# Editing a nanobody against a Burkholderiales phospholipase/carboxylesterase/thioesterase domain

The target was a phospholipase/carboxylesterase/thioesterase domain-containing protein from Burkholderiales.

Target sequence: MSDGSVVVARPQAPRALVLLFHGVGSSPANLVPLAQLIARQQPHARVVSVEGAHPASFGAGREWFPVAGVTEANRPERVAAALPSFESAVRKWQAEAGVAPAGTALVGFSQGAIMSLEATQAADLAHRVVAISGRFAQPPRQAPAGVTFRFVHGESDSVIPARFSVEAADRLRSLGADASAQLVPGLAHGIDDRAARLVLQALG

Starting nanobody (VHH), numbered sequentially along the chain: QLQLVESGGGLVQAGGSMRLSCAASRNIADYVVGWHRQAPGKQRELVAKINGMFITQADSVKGRFTISRDNTKNTVYLQMNSLKVEDTAVYYCAAYDQSRKEEYWGQGTQVTVSS

The two are predicted to dock like this:
Amino acid sequence: MSDGSVVVARPQAPRALVLLFHGVGSSPANLVPLAQLIARQQPHARVVSVEGAHPASFGAGREWFPVAGVTEANRPERVAAALPSFESAVRKWQAEAGVAPAGTALVGFSQGAIMSLEATQAADLAHRVVAISGRFAQPPRQAPAGVTFRFVHGESDSVIPARFSVEAADRLRSLGADASAQLVPGLAHGIDDRAARLVLQALG
Amino acid sequence: QLQLVESGGGLVQAGGSMRLSCAASRNIADYVVGWHRQAPGKQRELVAKINGMFITQADSVKGRFTISRDNTKNTVYLQMNSLKVEDTAVYYCAAYDQSRKEEYWGQGTQVTVSS
């Protein structure tokens, strides 16, 4: 692929695909350290840190949907508008790796987690979503068949409160999904070594 | 020239809480930002830092201290809970521009934890 995405691991004939999605104002390079840990854990996986669809509204970096002026009322429609290009990106990497949704995991941070979670409400894209410091744009409406959900969230996150992960996991479970949330004490909006270990466990 | 100004220090009882703030004179969203401390007779040590989405915390403060930032206010915070006498130190805000390899420090703010 000739976009700004970074292929971190490229085993011959991969049996799994792990796609990482960064937060707003960030870039694929910022998730490479986590992607490298995943690649060491899963030597048969193609591991890609995917570039956000648009330049960020403010500052440097990329975003998945416009964050400027986002509200609880407009977030679902902004995410819905971004889903077609997000799905297309996932399917392009699946075709390139030769890996079906049943072998694909989506690992999203912040805005990237929102896209990863919401995409599975609309399409058969993955068997696992690991959502880091994220949320749904609106409460999950269904339990997608064959998809497991793992939330990892800093307990002190003031950007996206950790209750979003807890409530999302609870709601997905009530709808019949395999879902859980793990909170990291004293962690704000970000990934420390404890959160990274939980992500690796979630993928294992 | 980037300036960093710390505030929020003072005297607090062991077991208490305190929040430090560091105001930057301009946008630091792309910087590695953090807090260091220097106790009497000791070398300066990292307390916590933010590098993009990754957070590093000293083992001695994990679970008790929380670093965060508000880029709309160009401010970095350190929330300190469950304070111990050994947390007594001068706390310094730092910012590092990776592209220019330039390091900036605040003047420090004293935190004193009494038993």
């Amino acid at each position: 692929m000739s976009d700004g995405s970074v292929v971190v691991a490229r085993p011959q004939a991969p049996r799994a695909l792990v796609l990482l999605f960064h937060g707003v104002g960030s870039s694929p390079a910022n998730l490479v350290p986590l992607a490298q840990l995943i690649a060491r854990q899963q030597p048969h996986a193609r591991v890609v840190s995917v570039e956000g669809a648009h330049p960020a509204s403010f500052g440097a970096g990329r975003e998945w949907f416009p964050v400027a002026g986002v509200t609880e009322a407009n977030r679902p429609e902004r995410v819905a508008a971004a889903l077609p290009s997000f799905e297309s990106a996932v399917r392009k990497w699946q075709a390139e790796a030769g890996v079906a949704p049943a072998g694909t995991a989506l690992v999203g941070f912040s805005q990237g987690a929102i896209m990863s979670l919401e995409a599975t409400q609309a399409a058969d894209l993955a068997h696992r979503v690991v959502a880091i410091s994220g949320r749904f744009a609106q409460p999950p409406r269904q339990a997608p068949a064959g998809v497991t959900f793992r939330f990892v969230h800093g307990e002190s996150d003031s950007v996206i409160p950790a209750r979003f992960s807890v409530e999302a996991a609870d709601r997905l479970r009530s709808l019949g999904a395999d879902a859980s949330a793990q909170l990291v004490p004293g962690l704000a909006h970000g990934i420390d070594d404890r959160a990274a270990r939980l992500v690796l466990q979630a993928l294992g | 020239q980037l300036q960093l100004v710390e505030s929020g220090g003072g005297l607090v009882q062991a077991g208490g809480s305190m929040r430090l703030s560091c105001a930057a004179s301009r946008n630091i969203a792309d910087y590695v930002v953090g807090w260091h401390r220097q106790a009497p007779g000791k070398q300066r040590e990292l307390v916590a830092k933010i590098n993009g989405m990754f957070i590093t915390q000293a083992d001695s403060v994990k679970g008790r201290f929380t670093i965060s930032r508000d880029n709309t206010k160009n401010t970095v915070y350190l929330q300190m809970n469950s304070l111990k006498v050994e947390d007594t130190a001068v706390y310094y805000c730092a910012a590092y521009d990776q592209s220019r390899k330039e390091e900036y420090w605040g003047q420090g703010t004293q935190v004193t934890v009494s038993s």

All structures and effects on binding described here were computed, and none was confirmed by experiment.

## p.Gln57Leu

Gln57, in the binder's CDR2, only grazed the target's Gly186, Asp192 and Arg194. The p.Gln57Leu variant was one to drop, predicted to bind the target far worse than the starting design.

The nanobody could no longer be placed with confidence, so there were no new contacts to inspect. Leucine may have been a poor neighbour for two charged target residues, although such light contacts hardly explained so large a loss.

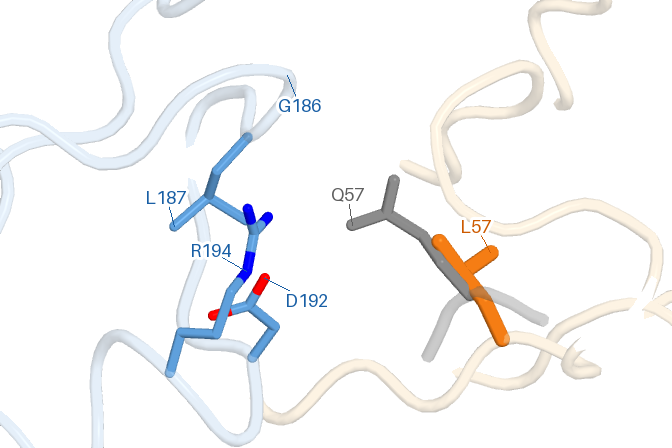
The p.Gln57Leu edit, with the old side chain in gray, the new one in orange, and target residues Gly186, Leu187, Asp192 and Arg194 in blue. Here and below, any dashes link polar atoms that lie close in one sampled model; the discussion ignores those that don't recur across predictions.

## p.Thr56Asp + p.Gln57Asp + p.Glu103Tyr

This variant put aspartates at CDR2 positions 56 and 57 and a tyrosine at CDR3 position 103. Of the old residues, only Gln57 consistently reached the target, and then lightly. In the variant, the predicted interaction with the target was weakened, and the starting design stayed.

No reliable pose emerged. Two new carboxylates near the target's Asp192 could have been repelled, but the three edits could not be judged separately.

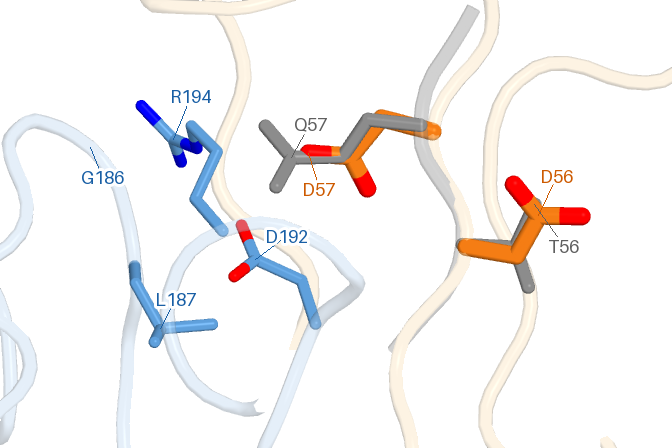
The p.Thr56Asp + p.Gln57Asp edits beside target residues Gly186, Leu187, Asp192 and Arg194.

## p.Ile55Leu

Ile55 of CDR2 rested against the target's Leu187 and Gly190, and its main chain hydrogen-bonded to that of target Ile191. For predicted binding to the target, p.Ile55Leu was strongly detrimental, and it was discarded.

The variant had no well-defined binding mode. Leucine is as large and about as hydrophobic as isoleucine, which pointed to shape. Isoleucine branches at the beta carbon and favors an extended backbone, and that may have supported the main-chain pairing.

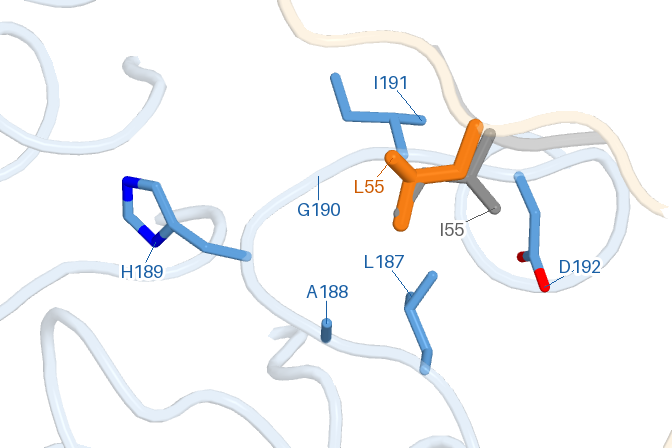
The p.Ile55Leu edit against the target loop from Leu187 to Asp192.

## p.Ile55Asn

Here the same isoleucine, lying on target Leu187 and Gly190, became a small amide. Swapping in p.Ile55Asn was predicted to leave the nanobody a much weaker binder of the target, so isoleucine stayed.

The complex was too uncertain to read. Asparagine probably offered too little nonpolar surface for Leu187, and burying an amide is costly unless it finds hydrogen-bond partners.

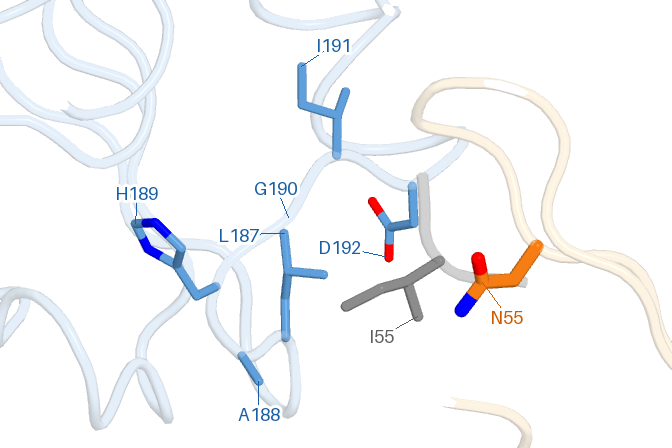
The p.Ile55Asn edit with the target loop that includes Leu187, Gly190 and Ile191.

## p.Ile55Gln

Glutamine, a longer amide, next took the place of binder Ile55 against that target loop. Relative to the best design so far, still the starting one, p.Ile55Gln made the nanobody a far poorer predicted binder and was not kept.

Again the prediction did not settle on a pose. Extra length did not rescue a polar residue, which suggested that the site needed both the hydrophobicity and the shape of isoleucine.

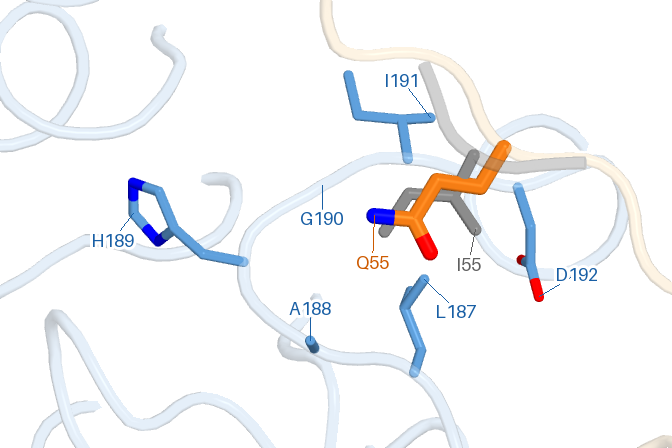
The p.Ile55Gln edit alongside target residues Leu187 through Asp192.

## p.Phe54Pro

The ring of Phe54, also in CDR2, sat on a hydrophobic patch formed by the target's Pro33, Leu34 and Ile191. The p.Phe54Pro variant was dropped, as it was expected to bind the target far worse.

It gave no trustworthy placement. Proline was probably too short to cover the patch, and its constrained backbone may have distorted CDR2 where it paired with the target.

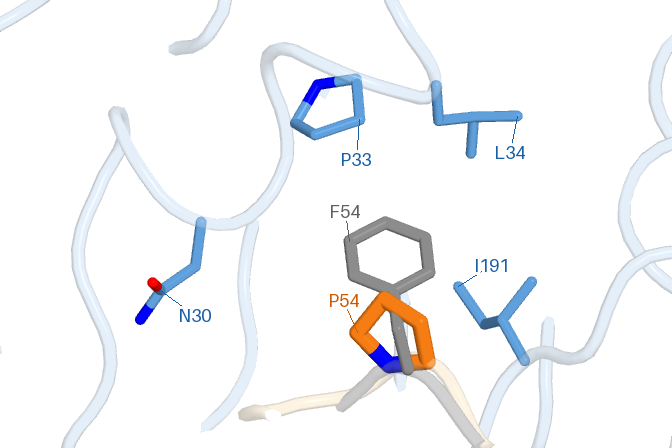
The p.Phe54Pro variant laid onto the earlier design's pose, with target residues Asn30, Pro33, Leu34 and Ile191.

## p.Phe54Lys

This edit replaced the ring on target Pro33, Leu34 and Ile191 with a long, positively charged chain. In the p.Phe54Lys variant, the modelled interaction with the target was greatly weakened, and the edit was set aside.

No contacts could be assigned with confidence. Lysine had the reach, but a nonpolar patch would presumably offer its ammonium group little in exchange for lost water.

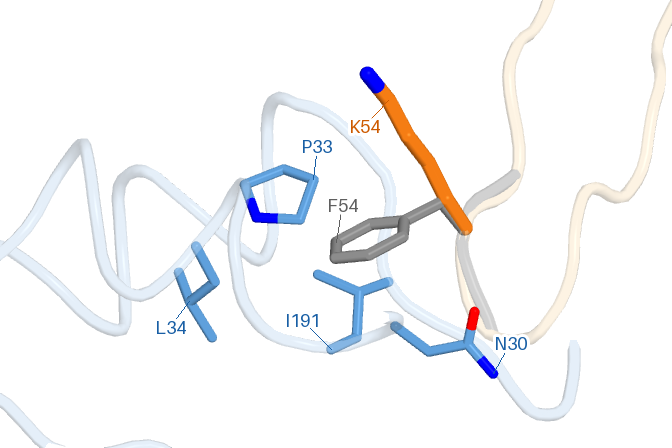
The p.Phe54Lys variant superposed on the earlier design's pose, near target residues Asn30, Pro33, Leu34 and Ile191.

## p.Ala29Ile + p.Met53Glu + p.Glu102Arg

Each CDR received one edit. Ala29 in CDR1 and Glu102 in CDR3 had no persistent contacts, whereas Met53 in CDR2 lay against target Asn30, Leu31, Phe109 and Ile191 and shared a main-chain hydrogen bond with Ile191. For predicted binding, p.Ala29Ile + p.Met53Glu + p.Glu102Arg was beneficial, and all three edits were carried forward.

Glu53 kept the main-chain bond and the packing with Leu31, Phe109 and Ile191. It gave up Asn30 but added hydrogen bonds to target Ser26 and the backbone of Gly23. Binder Ile29 just brushed target Gly25, and Arg102 found no regular partner. Glu53 seemed the likeliest contributor, with its methylenes on the hydrophobic surface and its carboxylate satisfied by polar groups, but no variant tested it alone.

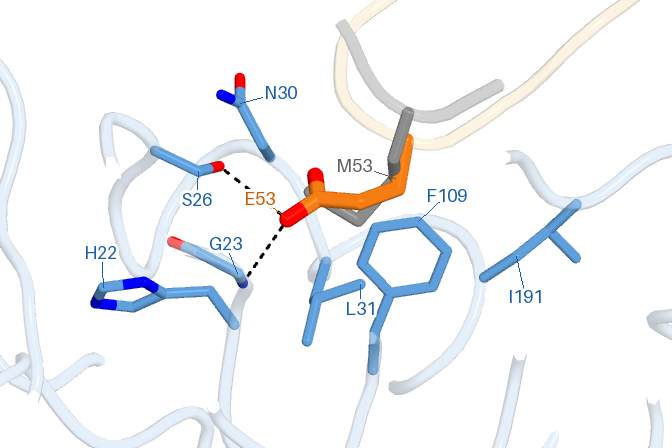
The p.Met53Glu edit among target residues His22, Gly23, Ser26, Asn30, Leu31, Phe109 and Ile191.

## p.Ile55Leu

In the updated design, binder Ile55 still lay on target Leu187 and Gly190 and paired with the backbone of Ile191. Swapping in p.Ile55Leu here left a much weaker predicted binder, and the edit was rejected.

As before, the pose became uncertain. The three accepted edits apparently had not relaxed the shape requirement at this position.

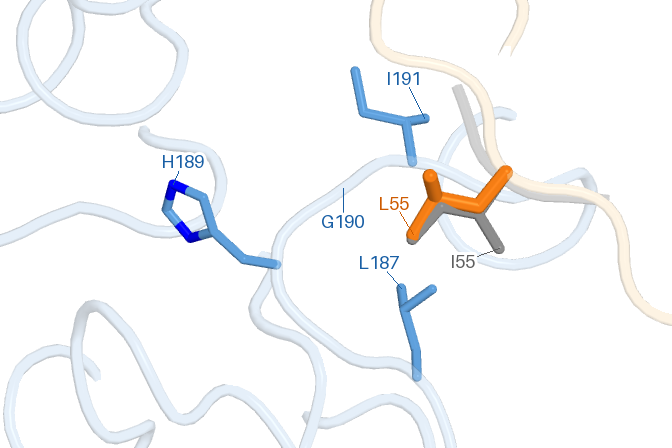
The p.Ile55Leu edit next to target residues Leu187, His189, Gly190 and Ile191.

## p.Asp30Glu

The binder's Asp30, in CDR1, had no consistent contact with the target at this stage. Relative to the best design so far, p.Asp30Glu made the nanobody a roughly equivalent binder in the prediction, and aspartate was retained.

Glu30 reached target Ala60, probably thanks to its extra methylene. The charge was unchanged, and the added contact brought no evident advantage.

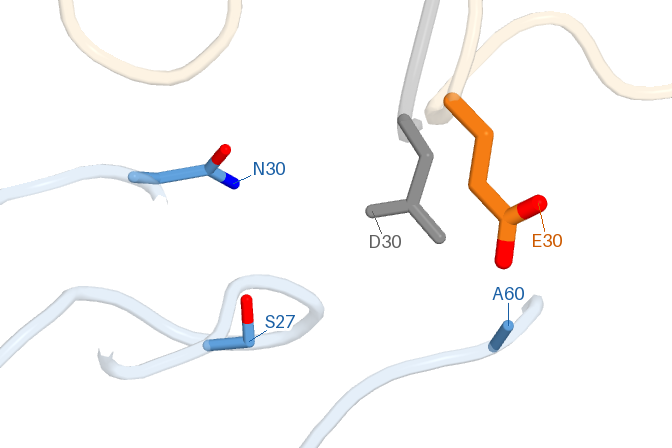
The p.Asp30Glu edit with target residues Ser27, Asn30 and Ala60.

## p.Glu103Arg

This edit reversed the charge of CDR3 residue Glu103, which made no lasting contact with the target. The p.Glu103Arg variant was a keeper, predicted to bind the target better, and it became the best design so far.

Arg103 made no lasting contact either, so its own contacts did not explain the gain. Longer-range electrostatics or a shift in the loops were possibilities. In this design, binder Asp30 lay against target Gly59 and hydrogen-bonded to the backbone of Ala60.

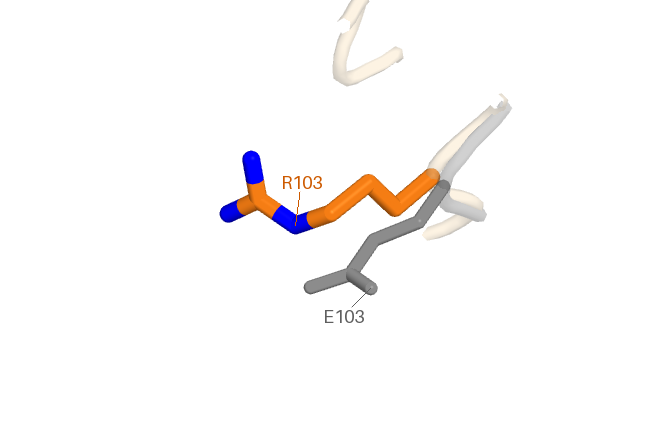
The p.Glu103Arg edit, with the old binder laid onto the new pose and no target residue close enough to draw.

## p.Asp30Ser + p.Gly52Arg + p.Phe54Val

Before these edits, binder Asp30 held target Gly59 and Ala60, Gly52 in CDR2 skimmed target Asn30, and Phe54 covered target Leu31, Pro33, Leu34 and Ile191. In the p.Asp30Ser + p.Gly52Arg + p.Phe54Val variant, the computed interaction was severely weakened, and none of the edits was kept.

Arg52 leaned on target Asn30 and hydrogen-bonded to the backbone of Gly25. However, Ser30 lost its hold, and Val54 only just reached target Asn30 and Ile191. Those losses plausibly outweighed the new bond, though the bulky arginine could also have done harm.

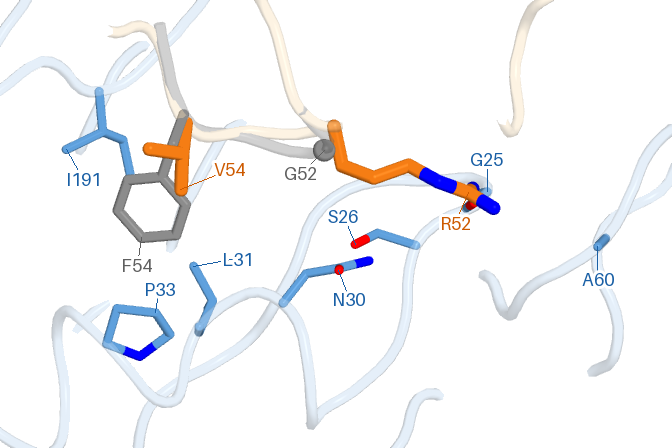
The p.Gly52Arg + p.Phe54Val edits with target residues including Gly25, Asn30, Leu31, Pro33 and Ile191.

## p.Phe54Met

A flexible thioether replaced the binder's ring on target Leu31, Pro33, Leu34 and Ile191. For predicted binding to the target, p.Phe54Met was about neutral, and phenylalanine stayed.

Met54 retained only the contact with Ile191. A large, nonpolar side chain therefore seemed sufficient here, even without an aromatic ring or full coverage of the patch.

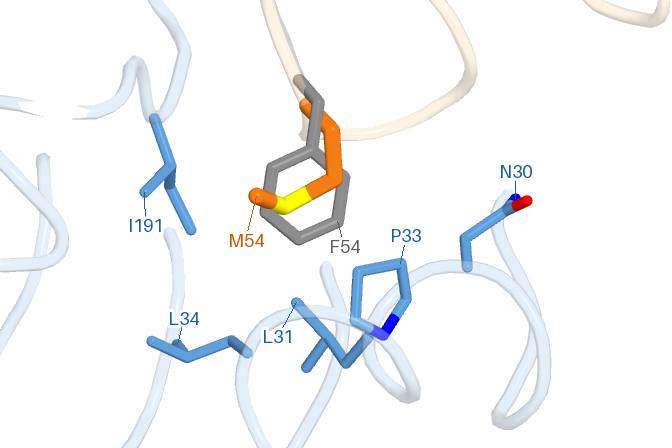
The p.Phe54Met edit facing target residues Asn30, Leu31, Pro33, Leu34 and Ile191.

## p.Asp30Tyr

Binder Asp30, which touched target Gly59 and bonded to the backbone of Ala60, was changed to a bulky aromatic residue. Swapping in p.Asp30Tyr was expected to leave the nanobody a far weaker binder, and it was not carried forward.

Tyr30 lay on target Ser27 instead, and contacts changed well beyond it. Binder Ile29, Glu53 and Thr72 picked up target Ser26, Asn30 and Phe58, respectively. Meanwhile, binder Phe54 left target Leu31, framework Thr66 stopped packing against target Gly186, and framework Lys62 lost its salt bridge to target Asp193. The ring probably shifted the whole nanobody into a less favorable position.

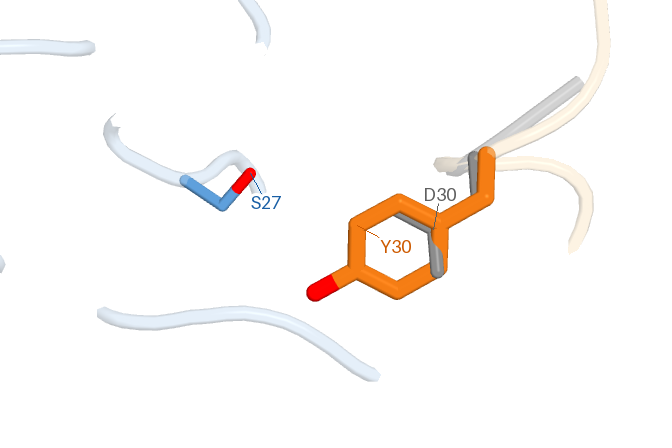
The p.Asp30Tyr edit beside target Ser27, with the old binder laid onto the new pose.

## p.Ile29Pro + p.Glu53Pro + p.Ile55Leu

Binder Ile29 lightly touched target Gly25, Phe58 and Gly59. Glu53 bonded to target Gly23 and Ser26 while lying on Leu31, Phe109 and Ile191, and Ile55 sat on target Leu187 and Gly190. Relative to the best design so far, p.Ile29Pro + p.Glu53Pro + p.Ile55Leu made a far poorer predicted binder and was discarded.

Pro53 contacted target Asn30, Leu31, Phe109 and Ile191, Leu55 added target Ala188, and both kept their main-chain bonds to Ile191. But the bonds to Gly23 and Ser26 were gone, and Pro29 merely grazed target Ala60. Binder Asp30 also lost Gly59 and Ala60, and Phe54 lost Leu31. The missing hydrogen bonds may have mattered, although p.Ile55Leu had already been damaging alone, so the prolines' share was unclear.

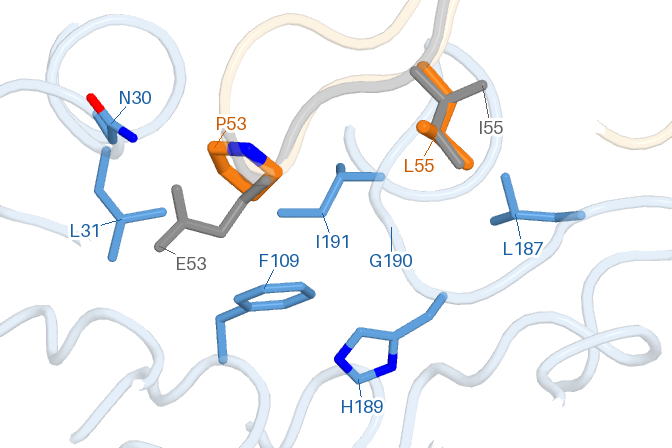
The p.Glu53Pro + p.Ile55Leu edits with target residues including Asn30, Leu31, Phe109, Leu187, Gly190 and Ile191.

## p.Phe54Trp

This edit enlarged the CDR2 ring that lay across target Leu31, Pro33, Leu34 and Ile191. The p.Phe54Trp variant was one to keep, predicted to bind the target better.

Trp54 stayed against Leu34 and Ile191, gave up Leu31 and Pro33, and hydrogen-bonded to the backbone of target Asn30. An indole combines a broad nonpolar face with an NH donor, which probably suited a hydrophobic patch with a carbonyl at its edge.

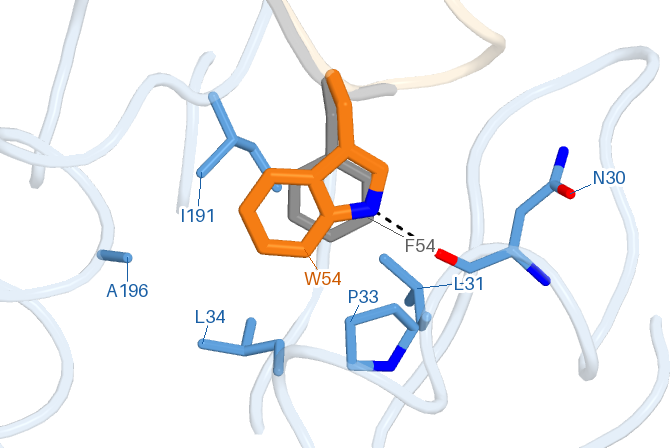
The p.Phe54Trp edit among target residues Asn30, Leu31, Pro33, Leu34, Ile191 and Ala196.

## The final design and what the target wanted

The best design overall carried p.Ala29Ile + p.Met53Glu + p.Phe54Trp + p.Glu102Arg + p.Glu103Arg. It was predicted to bind far better than the starting nanobody, and its interface was modelled with confidence.

Final sequence: QLQLVESGGGLVQAGGSMRLSCAASRNIIDYVVGWHRQAPGKQRELVAKINGEWITQADSVKGRFTISRDNTKNTVYLQMNSLKVEDTAVYYCAAYDQSRKRRYWGQGTQVTVSS

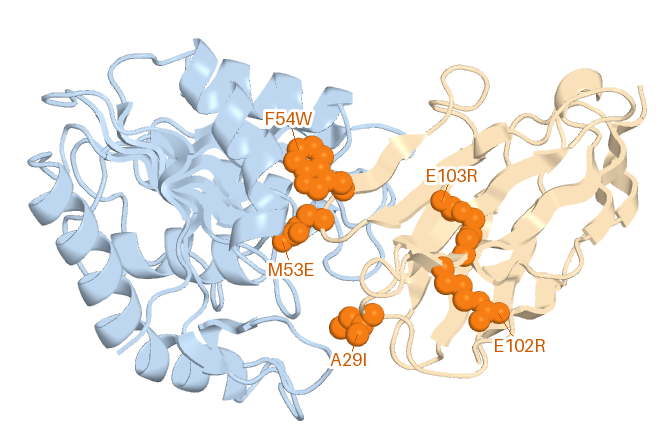
The final complex, with the target in pale blue, the binder in pale orange and the side chains that differ from the start as orange spheres.

The predictions favored an interface built on binder positions 53 to 55, with the main chain at 53 and 55 paired to target Ile191. At 53, glutamate combined hydrophobic packing with hydrogen bonds to target Gly23 and Ser26, although its benefit was seen only alongside other edits. Position 54 preferred a large, mostly nonpolar side chain, with tryptophan ahead of phenylalanine and methionine. At 55, against target Leu187 and Gly190, nothing tried came close to isoleucine.

Around that core, the favored design placed Ile29 on target Phe58 and Asp30 on target Gly59 and Ala60, and glutamate had been tolerated at 30 in an earlier design. The framework contributed too, with Lys62 paired to target Asp193 and Thr66 on target Gly186 and Ala188. Arginine was preferred to glutamate at 103 without any steady contact, while the value of Arg102 was never isolated.

The predictions argued against proline or lysine at binder position 54, leucine or an amide at 55, leucine at 57 and tyrosine at 30. Valine at 54, prolines at 29 and 53, and aspartates at 56 and 57 were also suspect, but appeared only in combinations. New contacts alone were a poor guide, since several variants gained some while giving up established ones and were predicted to bind much worse.